Nanobody variants against a short-chain dehydrogenase

How do you hold on to a surface made largely of loops? This site, on a short-chain dehydrogenase from Alphaproteobacteria, mixed glycines, which offer little but backbone, with charges of both signs and scattered hydrophobic side chains. Our 120-residue nanobody faced all of them at once.

Here is the target: MSDKTAIIIGASRGLGLGYAKELAGRGYKVIATERSESGDLHQAAETTGSQIEIVKCDVTGADSVAAIRDKCADGSIDLLVVNAGVYGGRKQGLTDLAHGNVADILHTNATAPIQCALTLLPLLKRGGTIAMMSSKMGSIDDSSGGMNLYRISKVAQNMLARSLFENHAKDRGVGVISLHPGWVQTDMGGPDAPLDVDTSVTGMVDVLEAEREPRHVFLNYDGSSVPW

And here is the starting binder: EVQLLESGGGEVQPGGSLRLSCAASGFTIDQVLVSWYRQAPGKQREWVSEINELGYTYYAESVKGRFTISRDNAKNTLYLQMSSLRAEDTAVYYCAKENFYGDGQVPFHWGQGTLVTVKP

Backbone model:
């Protein structure tokens, strides 16, 4: 059984639920959050004999994140996964950008997740890792265009993750990984996606466990680099 | 198992109102994009309205100002409030759970539909 502790923000389903299950199966003590009650997460906690502790949290709520901060001693966790985001809907063409939802998408996908990570950073051990769930669609170099609000929200998250690393995490010996899960069979990715949740999550946990030096990089679930 | 069950259709006079419901199971309605479509006799199914994860709503030009999409997250139910109904609104109305593949939106799951008839 591992001595390691992980916090998973956004664990109610999909990749976040997969993280909670995989890490518990590897012997981690897992603190897993849900915004609203998830039957699947509660069932996973029952199955793992209390290795998964469930906490209610809205990543956009400062009080919710602060409450998580108080559950662990400083320097006590090995891994923080921030898995929050929305796709933002159909109307994301360049002619549609005047919609009033731009600020909310950027906040939900970029600024709130990073503020959450900053708030929880003191909990990380030296040598610990923060995984920011990003997307290949946030790569400028590898972009074919389209999905513009989602893409820019993940570009923004990557930029803020660099600031989080350079200005806060580096001196604490904590790495920050912007992580692309692949195209996965979730509600967002759909049933025709090539990867199932278990394959993606297994790869991502392997990547996160292999990262031993504090740095900020953009990686696929299989450990290969994603261009910025 | 994803299921979508529409209700609330019926016959109505021109200018009248109806409220359609779509009870969803097998997924959480506020975590995905959900839509209404309709299919008039002899025509292809067309998009009517959608609501995204953030609660923003969008409408086809033909229904803008007359139809309102909404959801009740506690009941996991999608609604379409229709007012100022016209003969050309006569159709079977479907709700759909939307999926995204790369840069596109493709409806994946459909309900069985509910018939709305606006009398001539």
């Amino acid at each position: 059984m591992s001595d390691k502790t992980a916090i998973i923000i956004g664990a109610s389903r999909g990749l976040g639920l997969g993280y909670a299950k995989e890490l518990a199966g590897r012997g981690y003590k897992v603190i897993a959050t849900e915004r609203s009650e998830s039957g699947d997460l509660h069932q996973a906690a029952e199955t793992t004999g209390s290795q998964i502790e469930i906490v209610k949290c809205d990543v956009t709520g400062a009080d919710s994140v602060a409450a998580i901060r108080d559950k662990c001693a400083d320097g006590s966790i090995d891994l923080l996964v921030v898995n929050a985001g929305v796709y933002g809907g159909r109307k994301q063409g360049l002619t549609d950008l005047a919609h009033g939802n731009v600020a909310d998408i950027l906040h939900t996908n970029a600024t709130a997740p990073i503020q959450c990570a900053l708030t929880l950073l003191p909990l990380l051990k030296r040598g610990g890792t923060i995984a920011m769930m990003s997307s290949k669609m946030g790569s400028i170099d590898d972009s074919s265009g389209g999905m513009n609000l989602y893409r820019i929200s993940k570009v923004a998250q990557n930029m803020l993750a660099r600031s989080l690393f350079e200005n806060h995490a580096k001196d604490r010996g904590v790495g920050v990984i912007s992580l692309h899960p692949g195209w996965v069979q979730t509600d967002m990715g759909g049933p025709d996606a090539p990867l199932d949740v278990d394959t993606s999550v297994t790869g991502m946990v392997d990547v996160l466990e292999a990262e031993r030096e504090p740095r900020h990089v953009f990686l696929n679930y299989d450990g290969s680099s994603v261009p910025w | 198992e994803v299921q979508l069950l529409e209700s609330g259709g019926g016959e109505v006079q021109p200018g009248g109102s109806l409220r359609l419901s779509c009870a969803a199971s097998g997924f959480t309605i506020d975590q995905v994009l959900v839509s209404w479509y309709r299919q008039a006799p002899g025509k292809q199914r067309e998009w009517v309205s959608e609501i995204n994860e953030l609660g923003y709503t969008y409408y086809a030009e033909s229904v803008k100002g007359r139809f309102t999409i909404s959801r009740d997250n506690a009941k996991n139910t999608l609604y379409l409030q229709m007012s100022s109904l016209r003969a050309e609104d006569t159709a079977v109305y479907y709700c759909a759970k939307e999926n995204f593949y790369g840069d596109g939106q493709v409806p994946f799951h459909w309900g069985q539909g509910t018939l709305v008839t606006v009398k001539p």

Every structure and binding outcome I describe was computed, and none was measured. Numbering runs sequentially along each chain, with no antibody scheme. Each variant was made from the best design so far, the current lead.

Variant 1. We began in the binder's CDR2 loop with Tyr58 to Asp. The starting design had no reliable placement on the target, so the tyrosine had no contacts to report. According to the prediction, the replacement made the binder better at holding the target, and this became the current lead. Asp58 lay against target Lys91 and formed a salt bridge with it. Pairing those opposite charges probably helped settle the nanobody in one orientation.

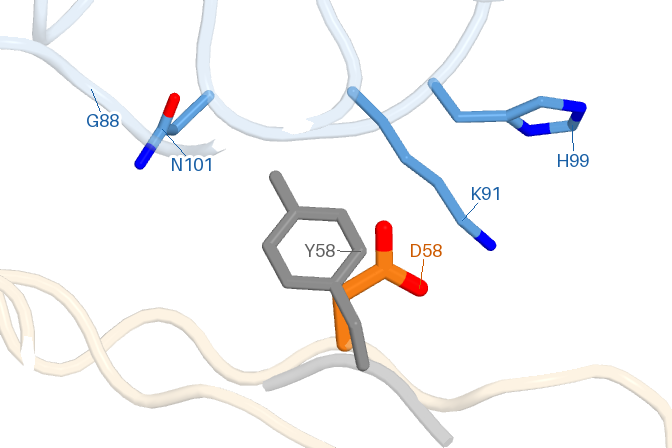
Binder Tyr58 (gray) to Asp (orange), with target Gly88, Lys91, His99 and Asn101 in blue. Only one of the repeated predictions is pictured each time, with dashes for its possible hydrogen bonds; the text follows the consensus of the predictions, so the two can differ.

Variant 2. Next came Gln105 to Ile in the binder's CDR3, where the glutamine had no consistent partner. The binder was predicted to bind about as before, so the current lead stayed. Ile105 reached target Arg90 and Met147, and salt bridges appeared elsewhere as some packing shifted. Notice that these new contacts brought no clear gain.

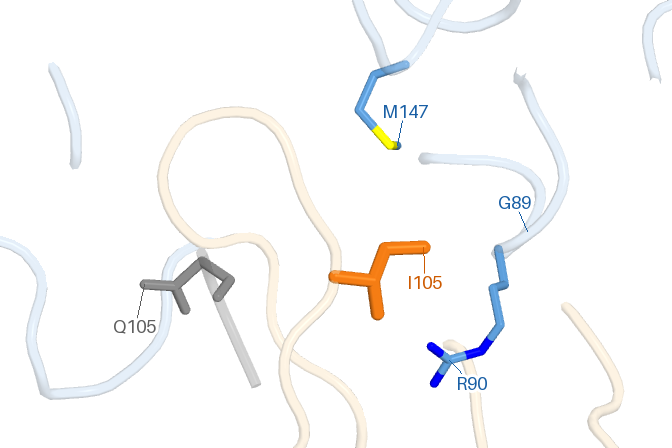
Binder Gln105 to Ile, with the earlier binder superimposed on the new pose, beside target Gly89, Arg90 and Met147.

Variant 3. Back in CDR2, the replacement was Leu54 to Trp. The leucine had nestled against target Val86, Asp104 and Ile105. Under this replacement, modelled binding was far worse, and leucine was kept. The nanobody could no longer be placed with confidence. The likely reason was size, since a spot that suits leucine may have no room for a rigid double ring.

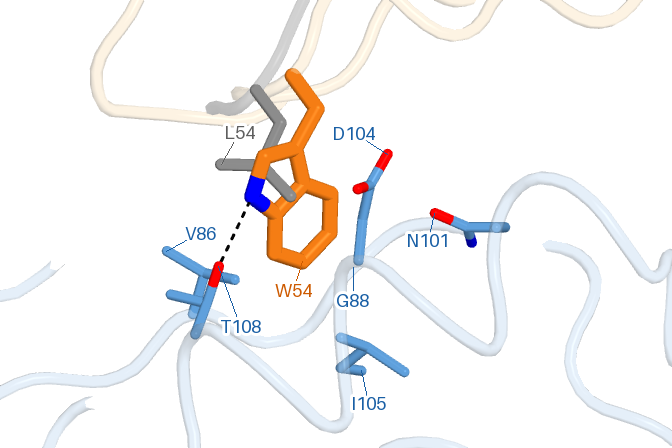
Binder Leu54 to Trp among target Val86, Asp104, Ile105 and Thr108.

Variant 4. This one combined Thr28 to Ser in CDR1 with Asn52 to Phe in CDR2. The threonine had only grazed target Asp187, while the asparagine rested on target Gly88. The computed result was a regression from the current lead, and no dependable complex emerged. I suspect the phenyl ring crowded the target's backbone, but the two replacements were not tested separately.

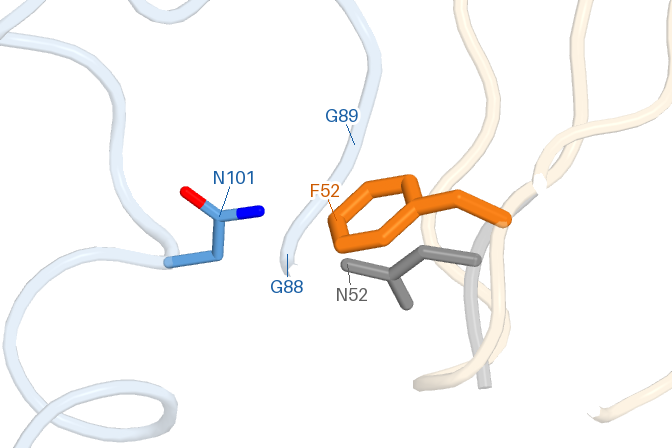
Binder Asn52 to Phe beside target Gly88, Gly89 and Asn101.

Variant 5. Here the binder took Thr28 to His, Glu53 to Asn and Tyr56 to Arg. The threonine had brushed target Asp187, and the glutamate had touched target Val86 and hydrogen-bonded to the backbone of Tyr87. The tyrosine had lain against target Asn101 and Asp104, hydrogen-bonding to the latter. In the prediction, these replacements made the binder far worse at holding the target, with no trustworthy pose. You might have expected arginine to suit a nearby aspartate, but disturbing two fitted CDR2 side chains plausibly cost more than any attraction repaid.

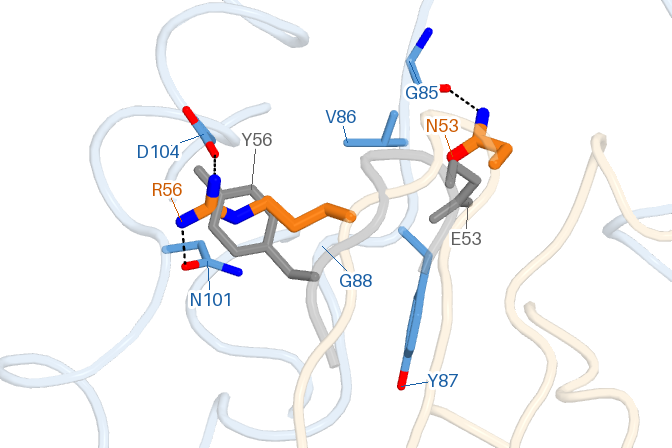
Binder Tyr56 to Arg and Glu53 to Asn, with target Val86, Tyr87, Asn101 and Asp104.

Variant 6. Then came binder Asn52 to Phe, Leu54 to Trp and Phe108 to Gly. The asparagine had met target Gly88, and the leucine target Val86, Asp104 and Ile105, while Phe108 had no lasting contact. The binder was now expected to bind far less readily, and its position became uncertain. The tryptophan had done comparable harm alone, so this told us little about its companions.

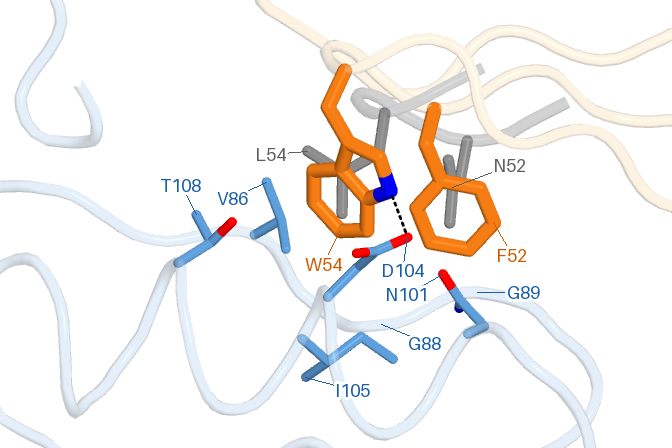
Binder Leu54 to Trp and Asn52 to Phe, with target Val86, Gly88, Asp104 and Ile105.

Variant 7. The next pair was Tyr56 to Arg in CDR2 and Asn99 to Leu in CDR3. The tyrosine had engaged target Asn101 and Asp104, and the asparagine had leaned on target Gly190. With both replacements, predicted binding was worse, and no convincing arrangement was found. Losing the tyrosine's ring and hydrogen bond was a reasonable explanation, though the leucine may have contributed.

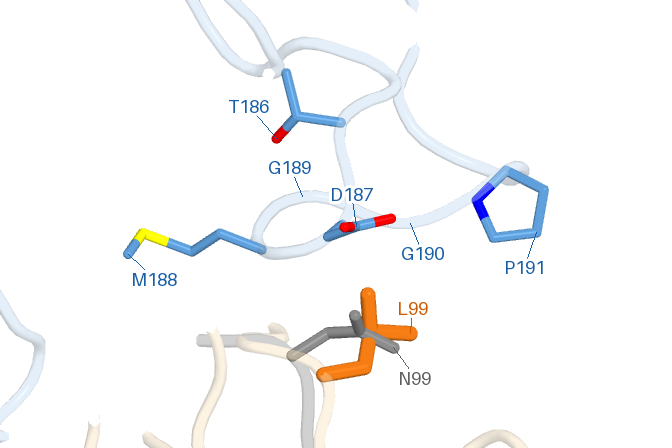
Binder Asn99 to Leu beside the target loop from Thr186 to Pro191.

Variant 8. Now consider binder Leu54 to Tyr, again where leucine had met target Val86, Asp104 and Ile105. The calculation gave a large regression from the current lead, and the binding mode was unresolved. Two aromatics had now fared badly here on their own, which suggested a space fitted to a smaller, aliphatic side chain.

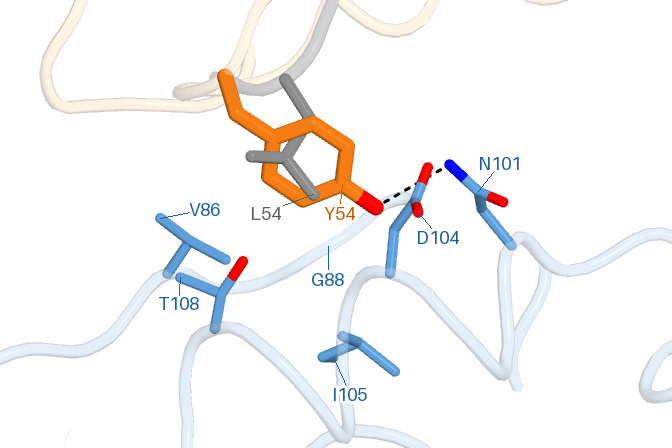
Binder Leu54 to Tyr among target Val86, Asp104, Ile105 and Thr108.

Variant 9. This variant carried Leu33 to Val in CDR1 and Asn99 to Tyr in CDR3. The old side chains had rested on target Gly89 and Gly190, respectively. According to the prediction, the pair improved the binder's hold, and both joined Asp58 in the current lead. Val33 kept target Gly89 and added Tyr87, while Tyr99 spread across target Asp187, Gly190 and Pro191. Binder Lys97 also traded a hydrogen bond to the backbone of target Asp187 for a salt bridge with that residue. A flat ring can lie well against glycine and proline, which may have helped, but neither replacement could be credited alone.

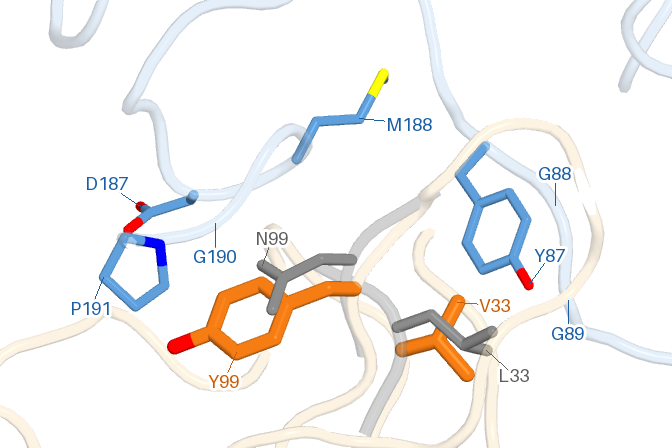
Binder Asn99 to Tyr and Leu33 to Val, with target Tyr87, Gly89, Asp187, Gly190 and Pro191.

Variant 10. In CDR1 we had Gln31 to Asp. The glutamine had lain against target Arg13, hydrogen-bonding through both backbone and side chain. The modelled binder bound much as before, and glutamine stayed. Asp31 kept the backbone bond and made a salt bridge with target Arg13, but it also sat near target Asp187. Attraction and repulsion may have roughly cancelled.

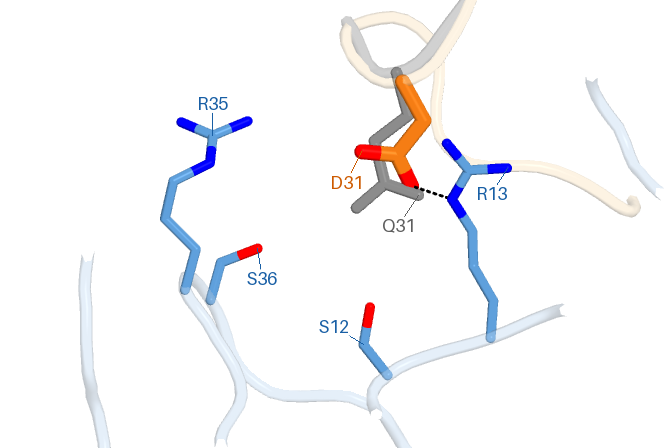
Binder Gln31 to Asp near target Ser12, Arg13, Arg35 and Ser36.

Variant 11. Phe100 to Tyr added a hydroxyl in CDR3. The phenylalanine had sat among target Tyr87, Met137, Met147, Tyr150 and Met188, with a hydrogen bond between its backbone and that of Met188. Under this replacement, computed binding was essentially unaffected, so the current lead stood. Tyr100 kept that bond and target Tyr87, but exchanged the other packing for target Arg90. Perhaps the hydroxyl preferred more polar surroundings, though the contacts did not explain why the exchange cost so little.

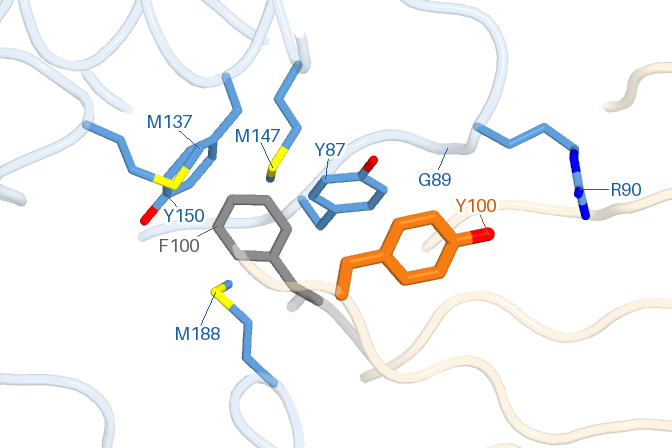
Binder Phe100 to Tyr, with target Tyr87, Arg90, Met137, Met147, Tyr150 and Met188.

Variant 12. Binder Asn52 to Ser came together with Phe100 to Asn. In the current lead, Asn52 hydrogen-bonded to target Asn101 and the backbone of Gly88, while Phe100 occupied the target's cluster of methionines and tyrosines. The predicted outcome was a step back from the current lead. Ser52 still touched target Gly88 but made neither hydrogen bond. Asn100 kept only target Tyr87 and the backbone bond to Met188. Either smaller side chain might have been responsible, and a new salt bridge from binder Glu50 to target Arg90 apparently did not compensate.

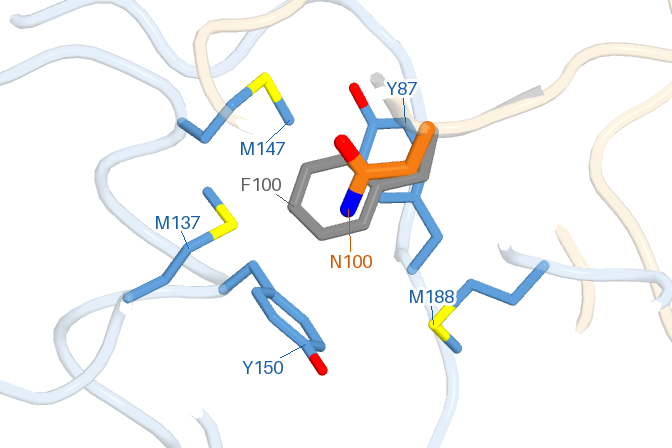
Binder Phe100 to Asn among target Tyr87, Met137, Met147, Tyr150 and Met188.

Variant 13. Further along CDR3 came Pro107 to Gln, where the proline had no regular contact with the target. By the prediction, this made the binder no better or worse at holding on, and it was not carried forward. Gln107 found no steady partner either. Some contacts shifted elsewhere, but the position itself seemed to lie outside the interface.

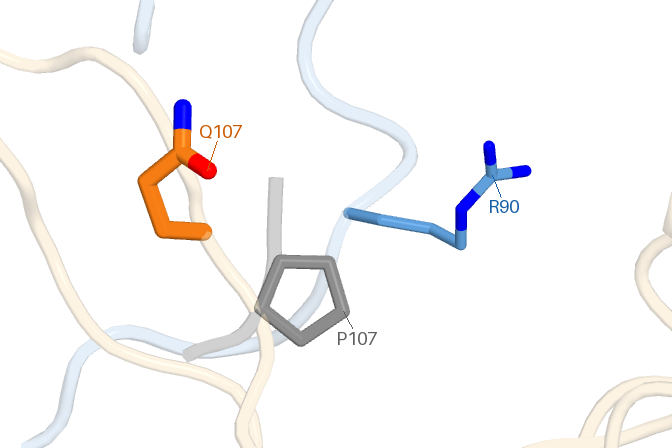
Binder Pro107 to Gln, shown with target Arg90.

Variant 14. The binder next received Val33 to Ala and Tyr99 to Thr. The valine had touched target Tyr87 and Gly89, and the tyrosine had covered target Asp187, Gly190 and Pro191. This variant was predicted to bind less readily and was set aside. Ala33 made no stable contact, while Thr99 hydrogen-bonded to the backbone of target Met188 and Gly190. Framework Trp47 also lost touch with target Lys91. The lost packing probably outweighed the new polar contacts.

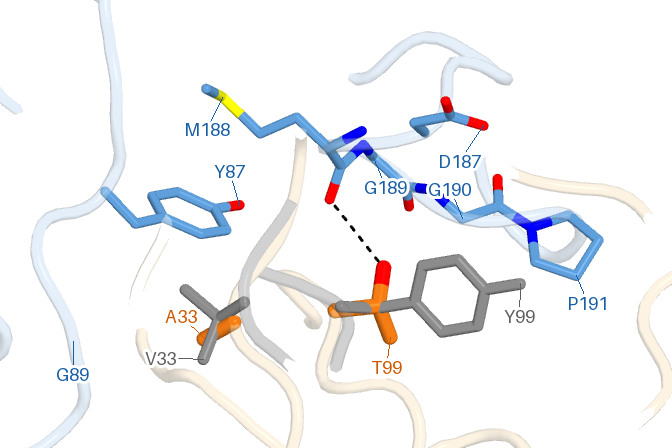
Binder Tyr99 to Thr and Val33 to Ala, with target Tyr87, Gly89, Met188, Gly190 and Pro191.

Variant 15. In CDR2 the replacements were Glu53 to Leu and Tyr56 to Leu. The glutamate had touched target Val86 and Tyr87 and hydrogen-bonded to the backbone of Tyr87 and Gly88. The tyrosine had spanned target Gly100, Asn101 and Asp104, with a hydrogen bond to the aspartate. Under these replacements, modelled binding was far worse, leaving no credible pose. Leucine's side chain cannot hydrogen-bond, so the likely cause was a lost polar anchor at one or both positions.

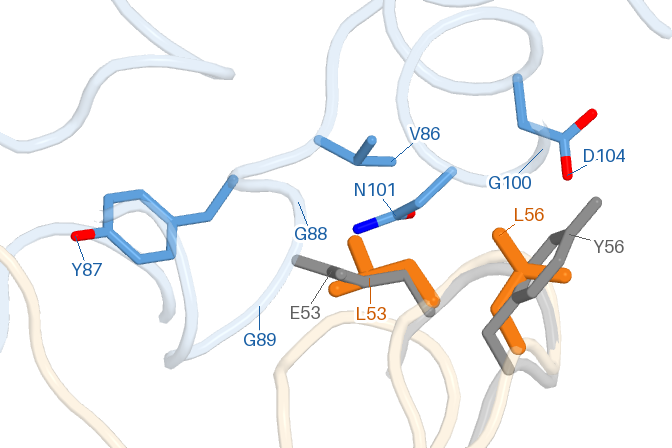
Binder Glu53 to Leu and Tyr56 to Leu, with target Val86, Tyr87, Gly88, Asn101 and Asp104.

Variant 16. Within CDR3 we had Phe100 to Met, Gly102 to Asp and Pro107 to Thr. The phenylalanine had occupied the target's methionine and tyrosine cluster, the glycine had skimmed target Met137 and Met147, and the proline had no steady partner. The computed result was an improvement on the current lead, and all three were kept. Met100 preserved the phenylalanine's contacts, backbone bond included, and Thr107 stayed unengaged. Asp102 settled against target Lys136 and Trp183, forming a salt bridge with the lysine, and binder Glu98 gained a hydrogen bond to target Tyr87. The new charge pair was an appealing explanation, although no variant isolated it.

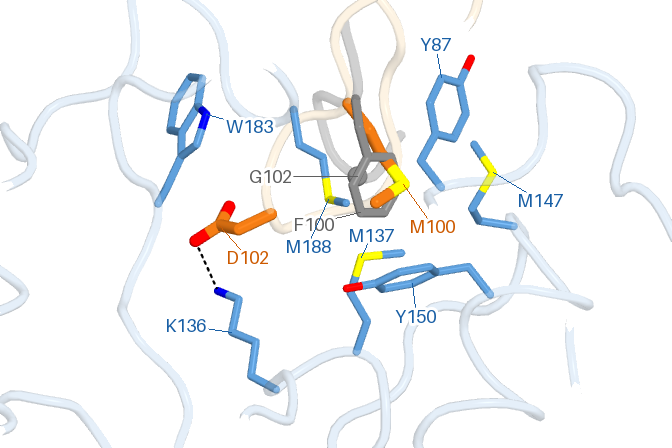
Binder Phe100 to Met and Gly102 to Asp, with target Lys136, Met137, Met147, Tyr150, Trp183 and Met188.

That variant was the best overall, with a confidently modelled interface and far better predicted binding than the start. It carried Leu33 to Val, Tyr58 to Asp, Asn99 to Tyr, Phe100 to Met, Gly102 to Asp and Pro107 to Thr.

Here is its sequence: EVQLLESGGGEVQPGGSLRLSCAASGFTIDQVVVSWYRQAPGKQREWVSEINELGYTDYAESVKGRFTISRDNAKNTLYLQMSSLRAEDTAVYYCAKEYMYDDGQVTFHWGQGTLVTVKP

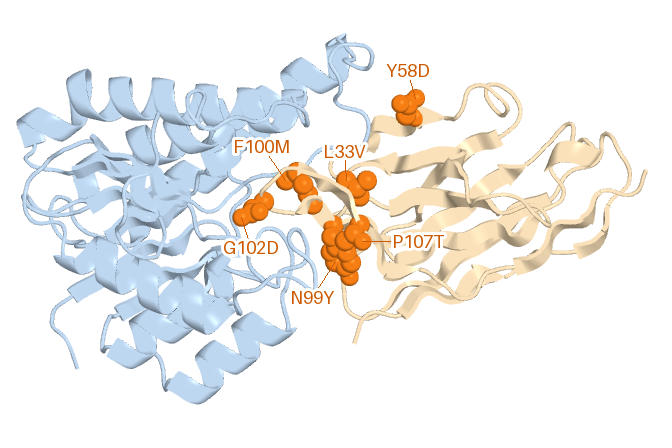
The whole final complex, with the target pale blue, the binder pale orange and side chains that differ from the start as orange spheres.

So what did this target want from a binder? The predictions favored acidic side chains facing its lysines: binder Asp58 at target Lys91, the only gain traced to a single replacement, and probably Asp102 at target Lys136. In CDR2 they favored a compact aliphatic residue, Leu54, against target Val86 and Ile105, flanked by the hydrogen-bonding Asn52, Glu53 and Tyr56. On evidence from combined replacements, they also favored a small branched residue at binder position 33, a broad ring at 99 over the target's glycine and proline loop, and a sizeable, mostly nonpolar residue at 100.

They argued against aromatics at binder position 54 and, less directly, against removing CDR2's hydrogen bonds or putting very small or short polar residues at 33, 99 and 100. Binder positions 105 and 107 offered little when changed alone, as did an acid at 31, where the target's arginine had an acidic neighbor.